The surface this binder covers on its target, a DUF5818 domain-containing protein from Sphingomonadaceae, is a patch of strands bordered by loops, where aromatic and aliphatic side chains lie among charged ones.

Target sequence: MTENKSALPSPCEAVGTLIFKDHCYALRSDDGAEMWLELDRVPTHLIDHAVRVEGALYSQKLICVDRIGPVN

Starting binder sequence: SLRREAARKLKKVFELFKKDPKAAMKGFRKVFEDTVAKLKSLKDPKDALVEVIKVFRDMRKLVPKNPASEEDTKEAANLIADMLVALKELPQ

The 92-residue minibinder meets this surface mainly through helices 3 and 4. Every structure and outcome here reflects a computational model's view of the interface, not a laboratory measurement. Each trial alters the running best, initially the starting design. Residues belong to the binder unless marked as the target's.

## Trial 1

Is the variant with Ile53Val and Glu75Tyr better, worse or tied?

Prediction: Worse, so the starting design stays. In helix 3, Ile53 grazes target Cys24, whereas valine grazes target Glu38, and nearby Val50 loses its packing against target His23. Position 75, in helix 4, has no lasting contact either way. The shorter valine may loosen helix 3's fit, though the tyrosine could also contribute.

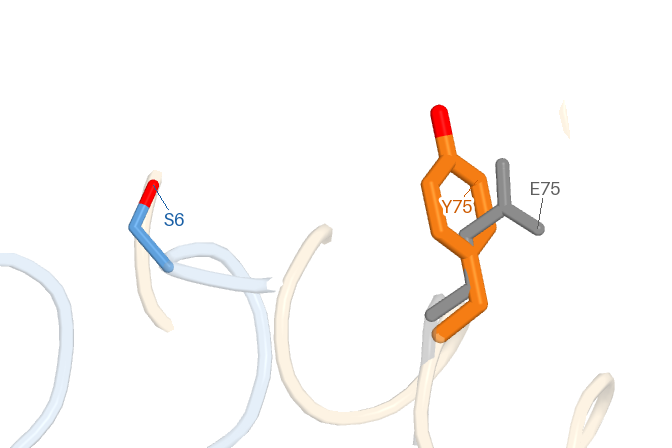
Glu75Tyr, with the old side chain gray, the new one orange and target Ser6 blue. The close-ups each come from a single predicted structure, whose polar contacts are dashed; only those that persist from model to model count as bonds in the text.

## Trial 2

Which binds more tightly, the Glu89Gln variant or the running best?

Prediction: The running best does. Glu89, in helix 4, forms a salt bridge with target Lys61. Glutamine gives that up and rests against target Trp36. Since the two side chains are nearly the same size, the negative charge is probably what matters.

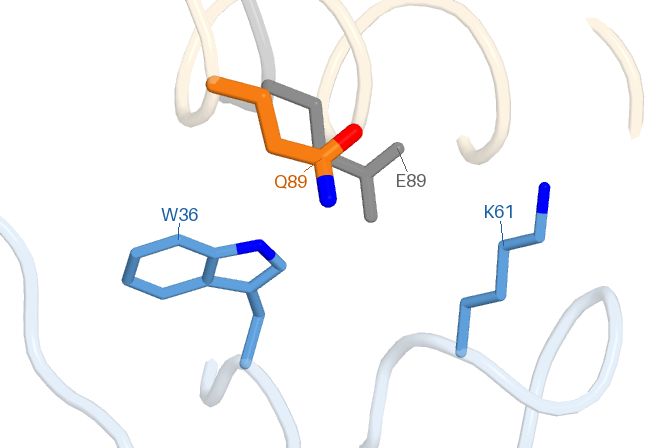
Glu89Gln beside target Trp36 and Lys61.

## Trial 3

Imagine the running best with only Lys46Glu and Leu84Ile added. How would its affinity compare?

Prediction: Roughly unchanged, and neither change is kept. Glu46, in helix 3, retains lysine's packing against target His23 and adds a hydrogen bond to it. Ile84, in helix 4, meets target Leu62 as leucine does. Arg57 also gains a hydrogen bond to the backbone of target Leu39, but the added bonds bring no evident advantage.

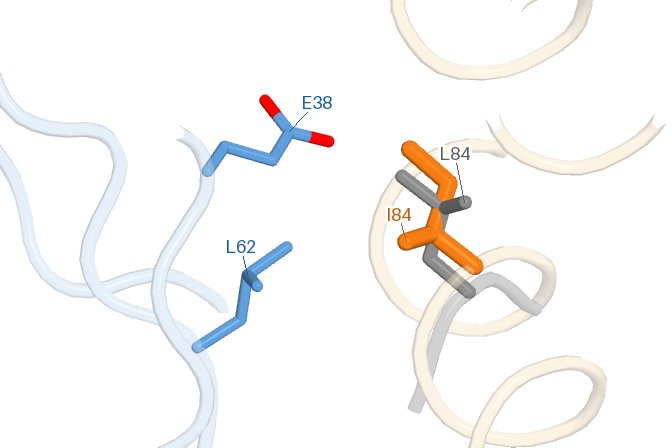
Leu84Ile with target Glu38 and Leu62.

## Trial 4

Do Glu70Asn and Val85Ile improve binding?

Prediction: Yes, binding goes up, and both helix 4 changes are carried forward. Val85 lies against target Lys61, while the longer isoleucine also reaches target Leu62. Asn78 gains packing against target Tyr58, and Leu84 moves from target Leu62 to target Glu38. Position 70 makes no regular contact before or after, so fuller hydrophobic packing at 85 is the likelier explanation, although it is not tested alone.

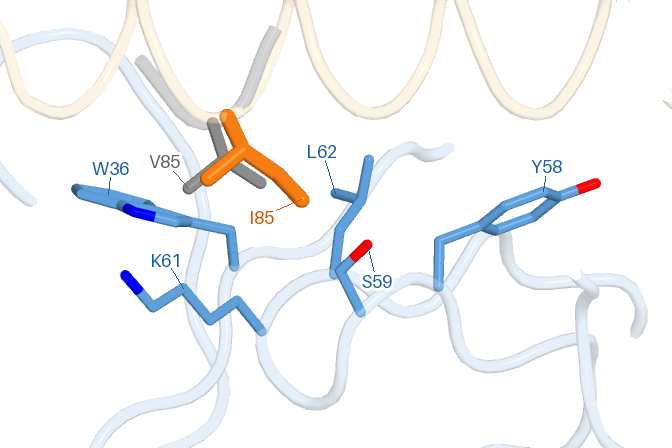
Val85Ile among target Trp36, Tyr58, Lys61 and Leu62.

## Trial 5

How should Lys88Ile be tagged: better, worse or a tie?

Prediction: Worse, so lysine stays. Lys88, in helix 4, lays its chain against target Cys24 and Trp36 and pairs its charged tip with target Glu38. Isoleucine preserves only the packing. The binder shifts, and target Glu38 also loses its salt bridge with Arg57 and its contact with Leu84. This spot appears to need both a hydrocarbon stem and a positive end.

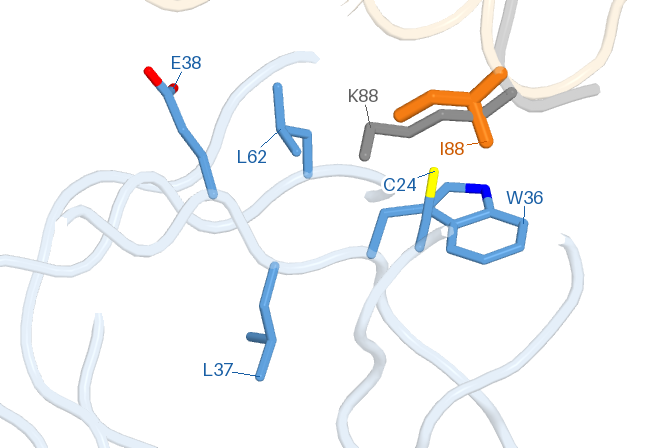
Lys88Ile with target Cys24, Trp36 and Glu38.

## Trial 6

Between the running best and a variant with Ile85Pro and Glu89Ile, which holds the target more tightly?

Prediction: The running best, by a wide margin. Ile85 ordinarily sits against target Lys61 and Leu62, and Glu89 pairs with that same lysine. The variant cannot be placed reliably, so its contacts are unknown. Proline lacks the backbone hydrogen that a helix uses for bonding and may distort helix 4, while isoleucine at 89 removes the charge.

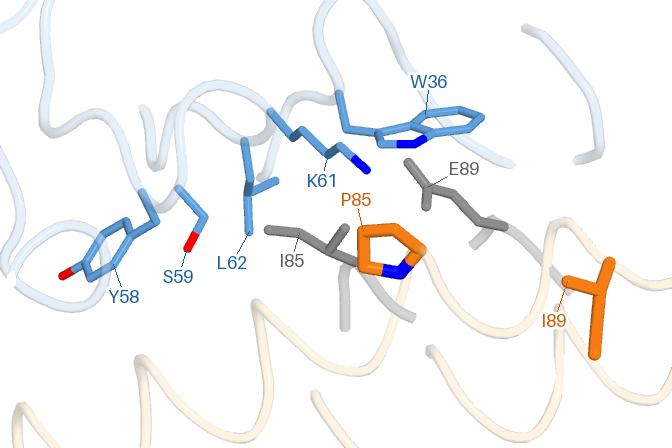
Ile85Pro and Glu89Ile, laid onto the earlier design's pose, near target Trp36, Lys61 and Leu62.

## Trial 7

Suppose the binder differs only by Arg60Lys and Lys61Gln. What happens to its affinity?

Prediction: It is comparable, and the running best stands. In helix 3, Arg60 forms a salt bridge with target Glu38 and touches target Cys64; lysine keeps the latter contact and turns to target Tyr58, packing and hydrogen bonding there. Gln61 replaces a salt bridge to target Asp40 with a hydrogen bond, and Leu84 regains target Leu62. These exchanges may roughly cancel.

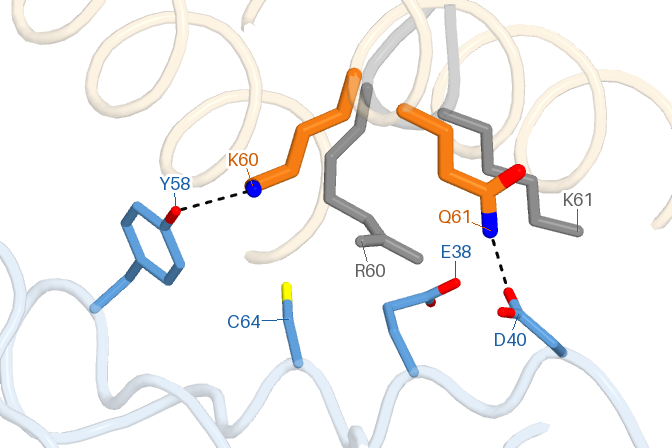
Arg60Lys and Lys61Gln with target Glu38, Asp40, Tyr58 and Cys64.

## Trial 8

Does Pro91Met make the binder bind better?

Prediction: Yes, binding strengthens, and this becomes the running best. Pro91, at the end of helix 4, has no consistent contact with the target. Methionine reaches target Asp22, and neighboring Gln92 gains packing against target Trp36. A long, flexible side chain seems to suit this target loop, and removing proline may also steady the helix end.

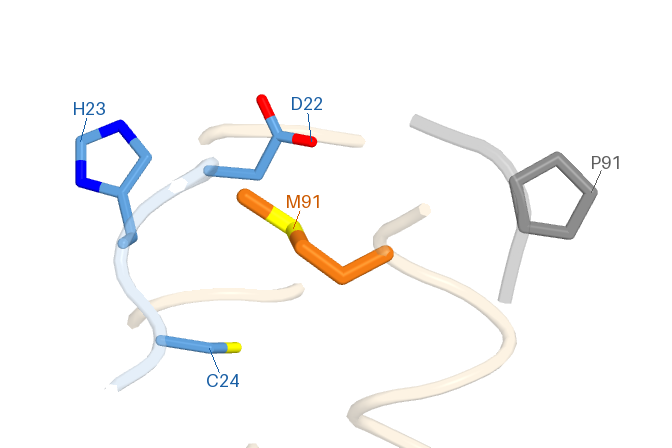
Pro91Met, with the old binder laid onto the new pose, beside target Asp22, His23 and Cys24.

## Trial 9

Better, worse or tied: where does Leu84Arg with Met91Tyr fall?

Prediction: Far worse, and both are dropped. Arg84 turns leucine's packing against target Glu38 into a salt bridge, but Arg57 loses its own bridge to that residue. Tyr91 fails to keep methionine's contact with target Asp22. The arginines may compete for one partner, and the rigid ring may fit the loop poorly; either could explain the decline.

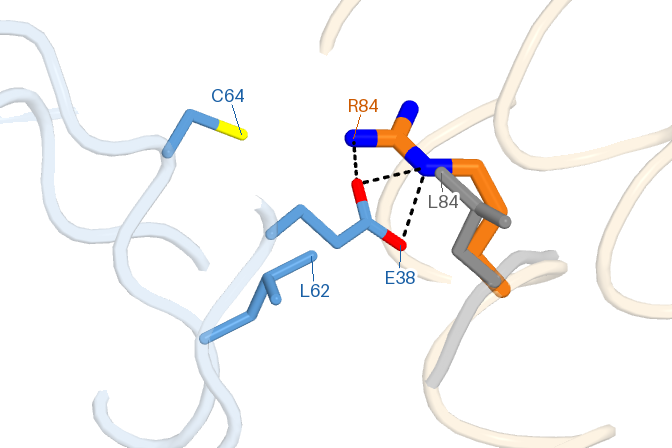
Leu84Arg with target Glu38, Leu62 and Cys64.

## Trial 10

Which is the tighter binder, the variant with Arg60Gln and Pro64Glu or the running best?

Prediction: The variant, so both helix 3 changes are kept. Glu64 hydrogen bonds to target Tyr58, where proline has no stable contact. Gln60 gives up arginine's salt bridges to target Glu38 and Asp40 and only brushes target Tyr58 and Cys64. Around them, binder Lys61 pairs with target Asp40, Leu84 returns from target Glu38 to target Leu62, and Arg57 trades its bridge to target Glu38 for packing against target Cys64. The new hydrogen bond, a more regular helix or the rearranged neighbors could each contribute.

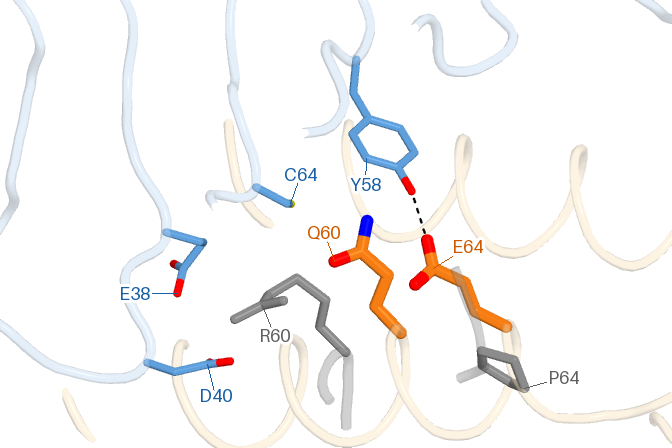
Arg60Gln and Pro64Glu with target Glu38, Asp40, Tyr58 and Cys64.

## Trial 11

Picture the running best with Glu75Lys and Gln92Arg. How would its affinity compare?

Prediction: Lower, so neither is adopted. Gln92, the terminal loop residue, lies against target Asp22 and Trp36. Arginine keeps only the tryptophan contact and brings its positive charge near target Lys21. Lys75 just skims target Ala7 and Leu8, and Glu89 loses its bridge to target Lys61. Repulsion and the broken bridge are plausible causes.

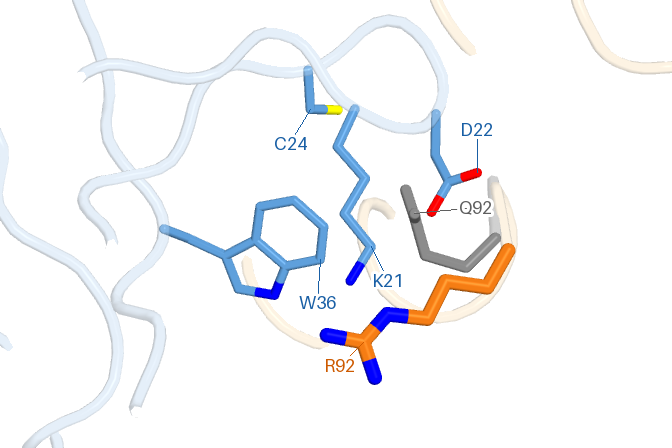
Gln92Arg near target Lys21, Asp22 and Trp36.

## Trial 12

Does Ala77Phe strengthen binding?

Prediction: No, it binds far more weakly, and alanine stays. Ala77, in helix 4, is only just in contact with target Tyr58. Phenylalanine packs against that ring, but the hydrogen bond from Glu64 to the same tyrosine disappears. The added bulk probably crowds a spot that already fits closely.

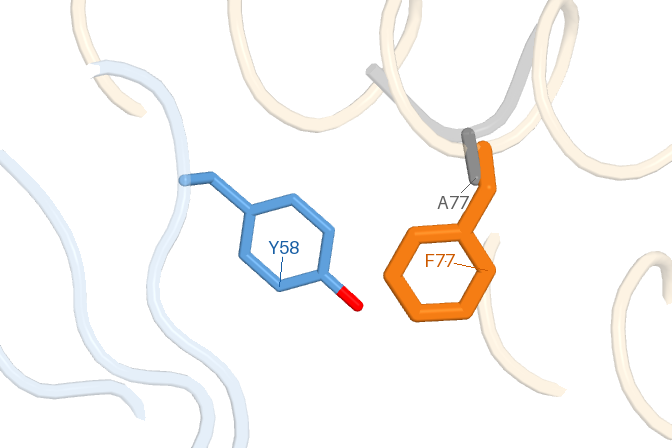
Ala77Phe beside target Tyr58.

## Trial 13

Does the variant with Ile53Arg and Asp82His rate as better, worse or tied?

Prediction: Much worse, so it is set aside. Arg53 replaces light contacts to target Cys24 and Glu38 with a salt bridge to the latter, which Leu84 now touches too. In helix 4, His82 preserves aspartate's hydrogen bond to target Ser59, but Asn78 loses its bond to the backbone of target Ala7. Either larger side chain may disturb the fit more than the new bridge can repay.

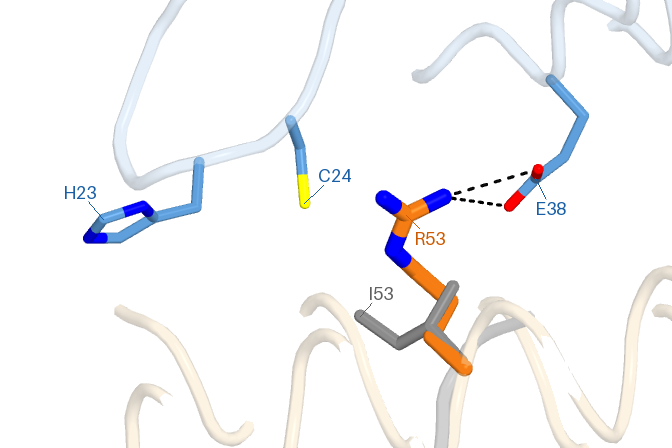
Ile53Arg with target His23, Cys24 and Glu38.

## Trial 14

Compare Ile85Val plus Gln92Val with the running best: which binds more tightly?

Prediction: The running best, by far. Val85 keeps target Lys61 and touches target Trp36, but no longer reaches target Leu62. Val92 retains target Trp36 and loses target Asp22. Both shorter side chains thus give up a partner. This agrees with trial 4 in suggesting that isoleucine suits position 85, though again a second change is involved.

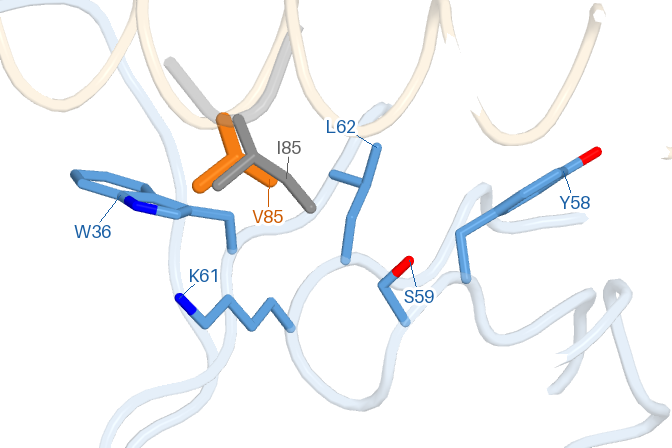
Ile85Val among target Trp36, Lys61 and Leu62.

## Trial 15

If the only differences were Val50Glu and Met91Phe, how would affinity compare?

Prediction: It would be lower, and the running best holds. Val50, in helix 3, sits against target His23, which glutamate scarcely reaches. Met91 by now covers target Asp22, His23 and Cys24, while phenylalanine engages none of them steadily, echoing tyrosine in trial 9. Lys88 moves its packing from target Glu38 to target Leu62. Lys54 gains a salt bridge to target Glu38 and a hydrogen bond to the backbone of target Leu39, apparently too little to offset the lost loop contacts.

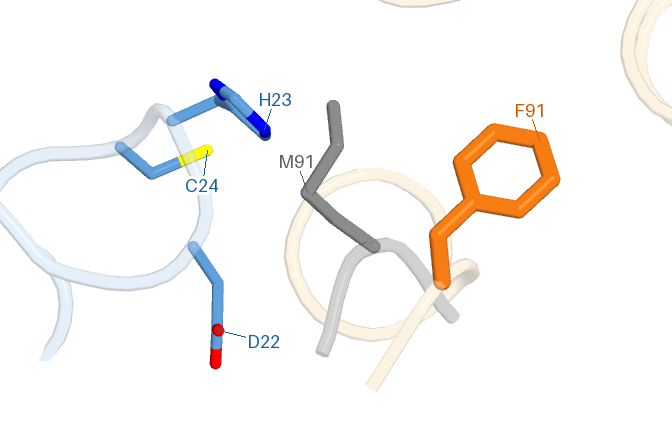
Met91Phe beside target Asp22, His23 and Cys24.

## Trial 16

Is binding any better with Lys74Tyr?

Prediction: No, it stays about the same, and lysine is retained. Lys74, in helix 4, leans on target Leu8. Tyrosine does likewise and extends to target Pro9. Extra packing along this target loop seems to count for little.

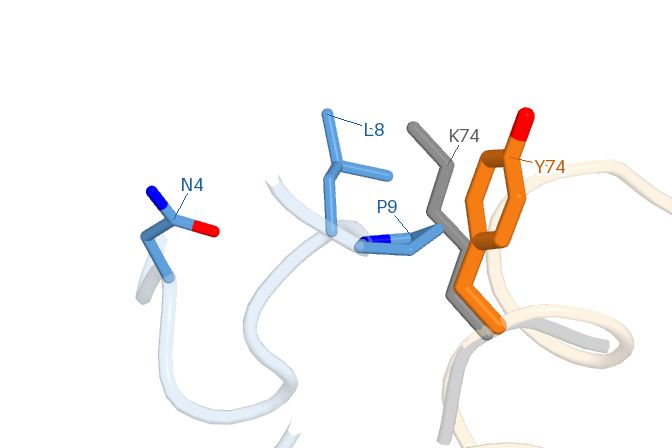
Lys74Tyr with target Asn4, Leu8 and Pro9.

## Trial 17

Which tag fits Glu64Phe with Leu84Phe: better, worse or tie?

Prediction: Far worse, and neither is carried forward. In the running best, Glu64 hydrogen bonds to target Tyr58 and Leu84 rests on target Leu62. No dependable binding arrangement emerges for the variant, so contacts cannot settle the cause. Phenylalanine's side chain cannot make that hydrogen bond, and either ring may be too bulky.

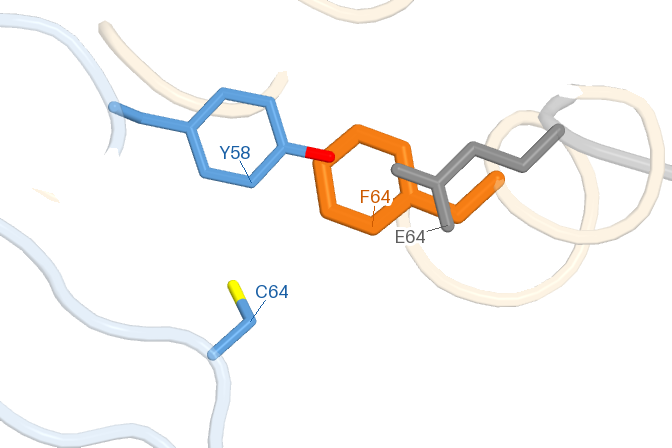
Glu64Phe, laid onto the earlier design's pose, near target Tyr58 and Cys64.

## Trial 18

Which binds more strongly, the running best or the variant with Lys46Ser and Lys74Leu?

Prediction: Neither; they look equivalent, so nothing is replaced. Lys46 grazes target Asp22 and His23, and serine still grazes the histidine. Leu74 takes over the packing against target Leu8. Both positions appear tolerant. Glu89 loses its bridge to target Lys61 without evident cost, so that contact alone may not explain trials 2 and 11.

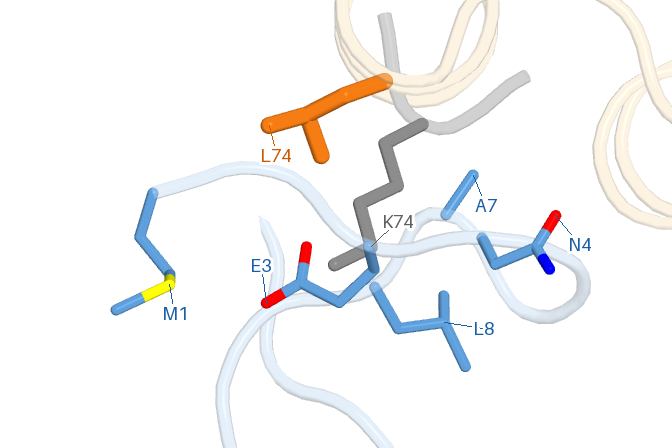
Lys74Leu near target Asn4, Ala7 and Leu8.

## Trial 19

Imagine a version that differs only by Ile53Phe. Where would its affinity stand?

Prediction: Far below the running best, so isoleucine stays. Ile53 only lightly touches target Cys24 and Glu38, yet with phenylalanine the binder has no trustworthy placement. The ring may not fit between helix 3 and the target's strands: a light contact need not mean spare room.

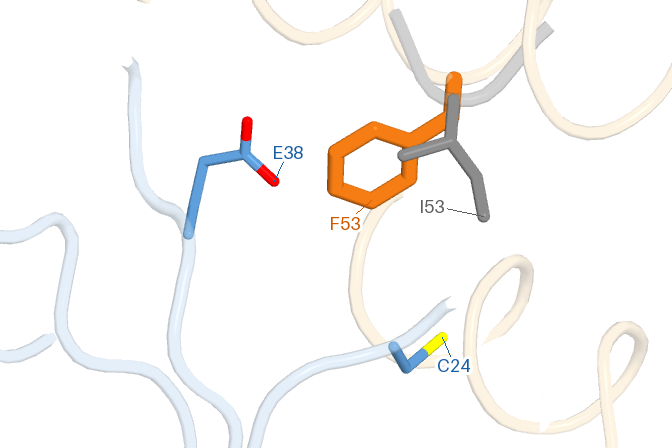
Ile53Phe, laid onto the earlier design's pose, beside target Cys24 and Glu38.

## What does this target want from a binder?

The best design overall comes from trial 10. It carries Arg60Gln, Pro64Glu, Glu70Asn, Val85Ile and Pro91Met, and is predicted to be far better than the start, with a confidently modelled interface.

Final binder sequence: SLRREAARKLKKVFELFKKDPKAAMKGFRKVFEDTVAKLKSLKDPKDALVEVIKVFRDMQKLVEKNPASNEDTKEAANLIADMLIALKELMQ

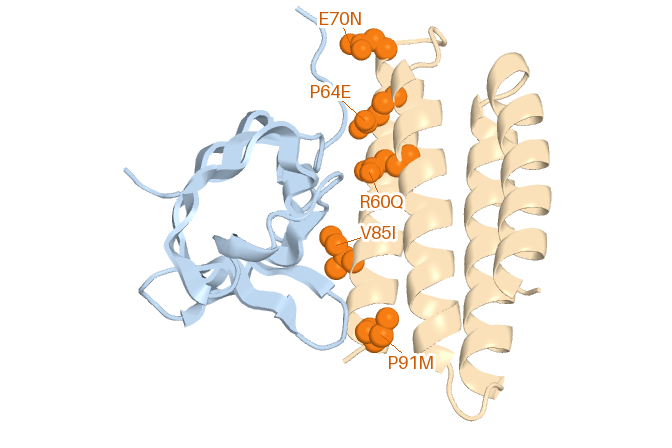
The final complex, with the target pale blue, the binder pale orange and side chains that differ from the start as orange spheres.

Along helix 4, the predictions favor aliphatic side chains at 84 and 85 against target Leu62, with isoleucine at 85 also meeting target Lys61. Beside them they favor complementary charges: Lys88 across target Cys24 and Trp36 to target Glu38, and Glu89 facing target Lys61. Flexible Met91 suits the target's Asp22 and His23, supported by Gln92. Asn78 and Asp82 supply hydrogen bonds and Ala81 lies on target Tyr58, though none of these is tested alone.

Along helix 3, the favored design places Val50 on target His23, Arg57 on target Glu38 and Cys64, Lys61 opposite target Asp40, and a hydrogen bond acceptor, Glu64, at target Tyr58. Positions 46 and 74 appear to accept varied side chains.

The predictions disfavor phenylalanine at 53 or 77 and loss of charge at 88 or 89. Less certainly, because the changes come in pairs, they disfavor aromatic rings at 64, 84 or 91, arginine at 53, 84 or 92, and proline or valine at 85. Throughout, a new salt bridge or ring contact is best weighed against the neighboring contacts it displaces.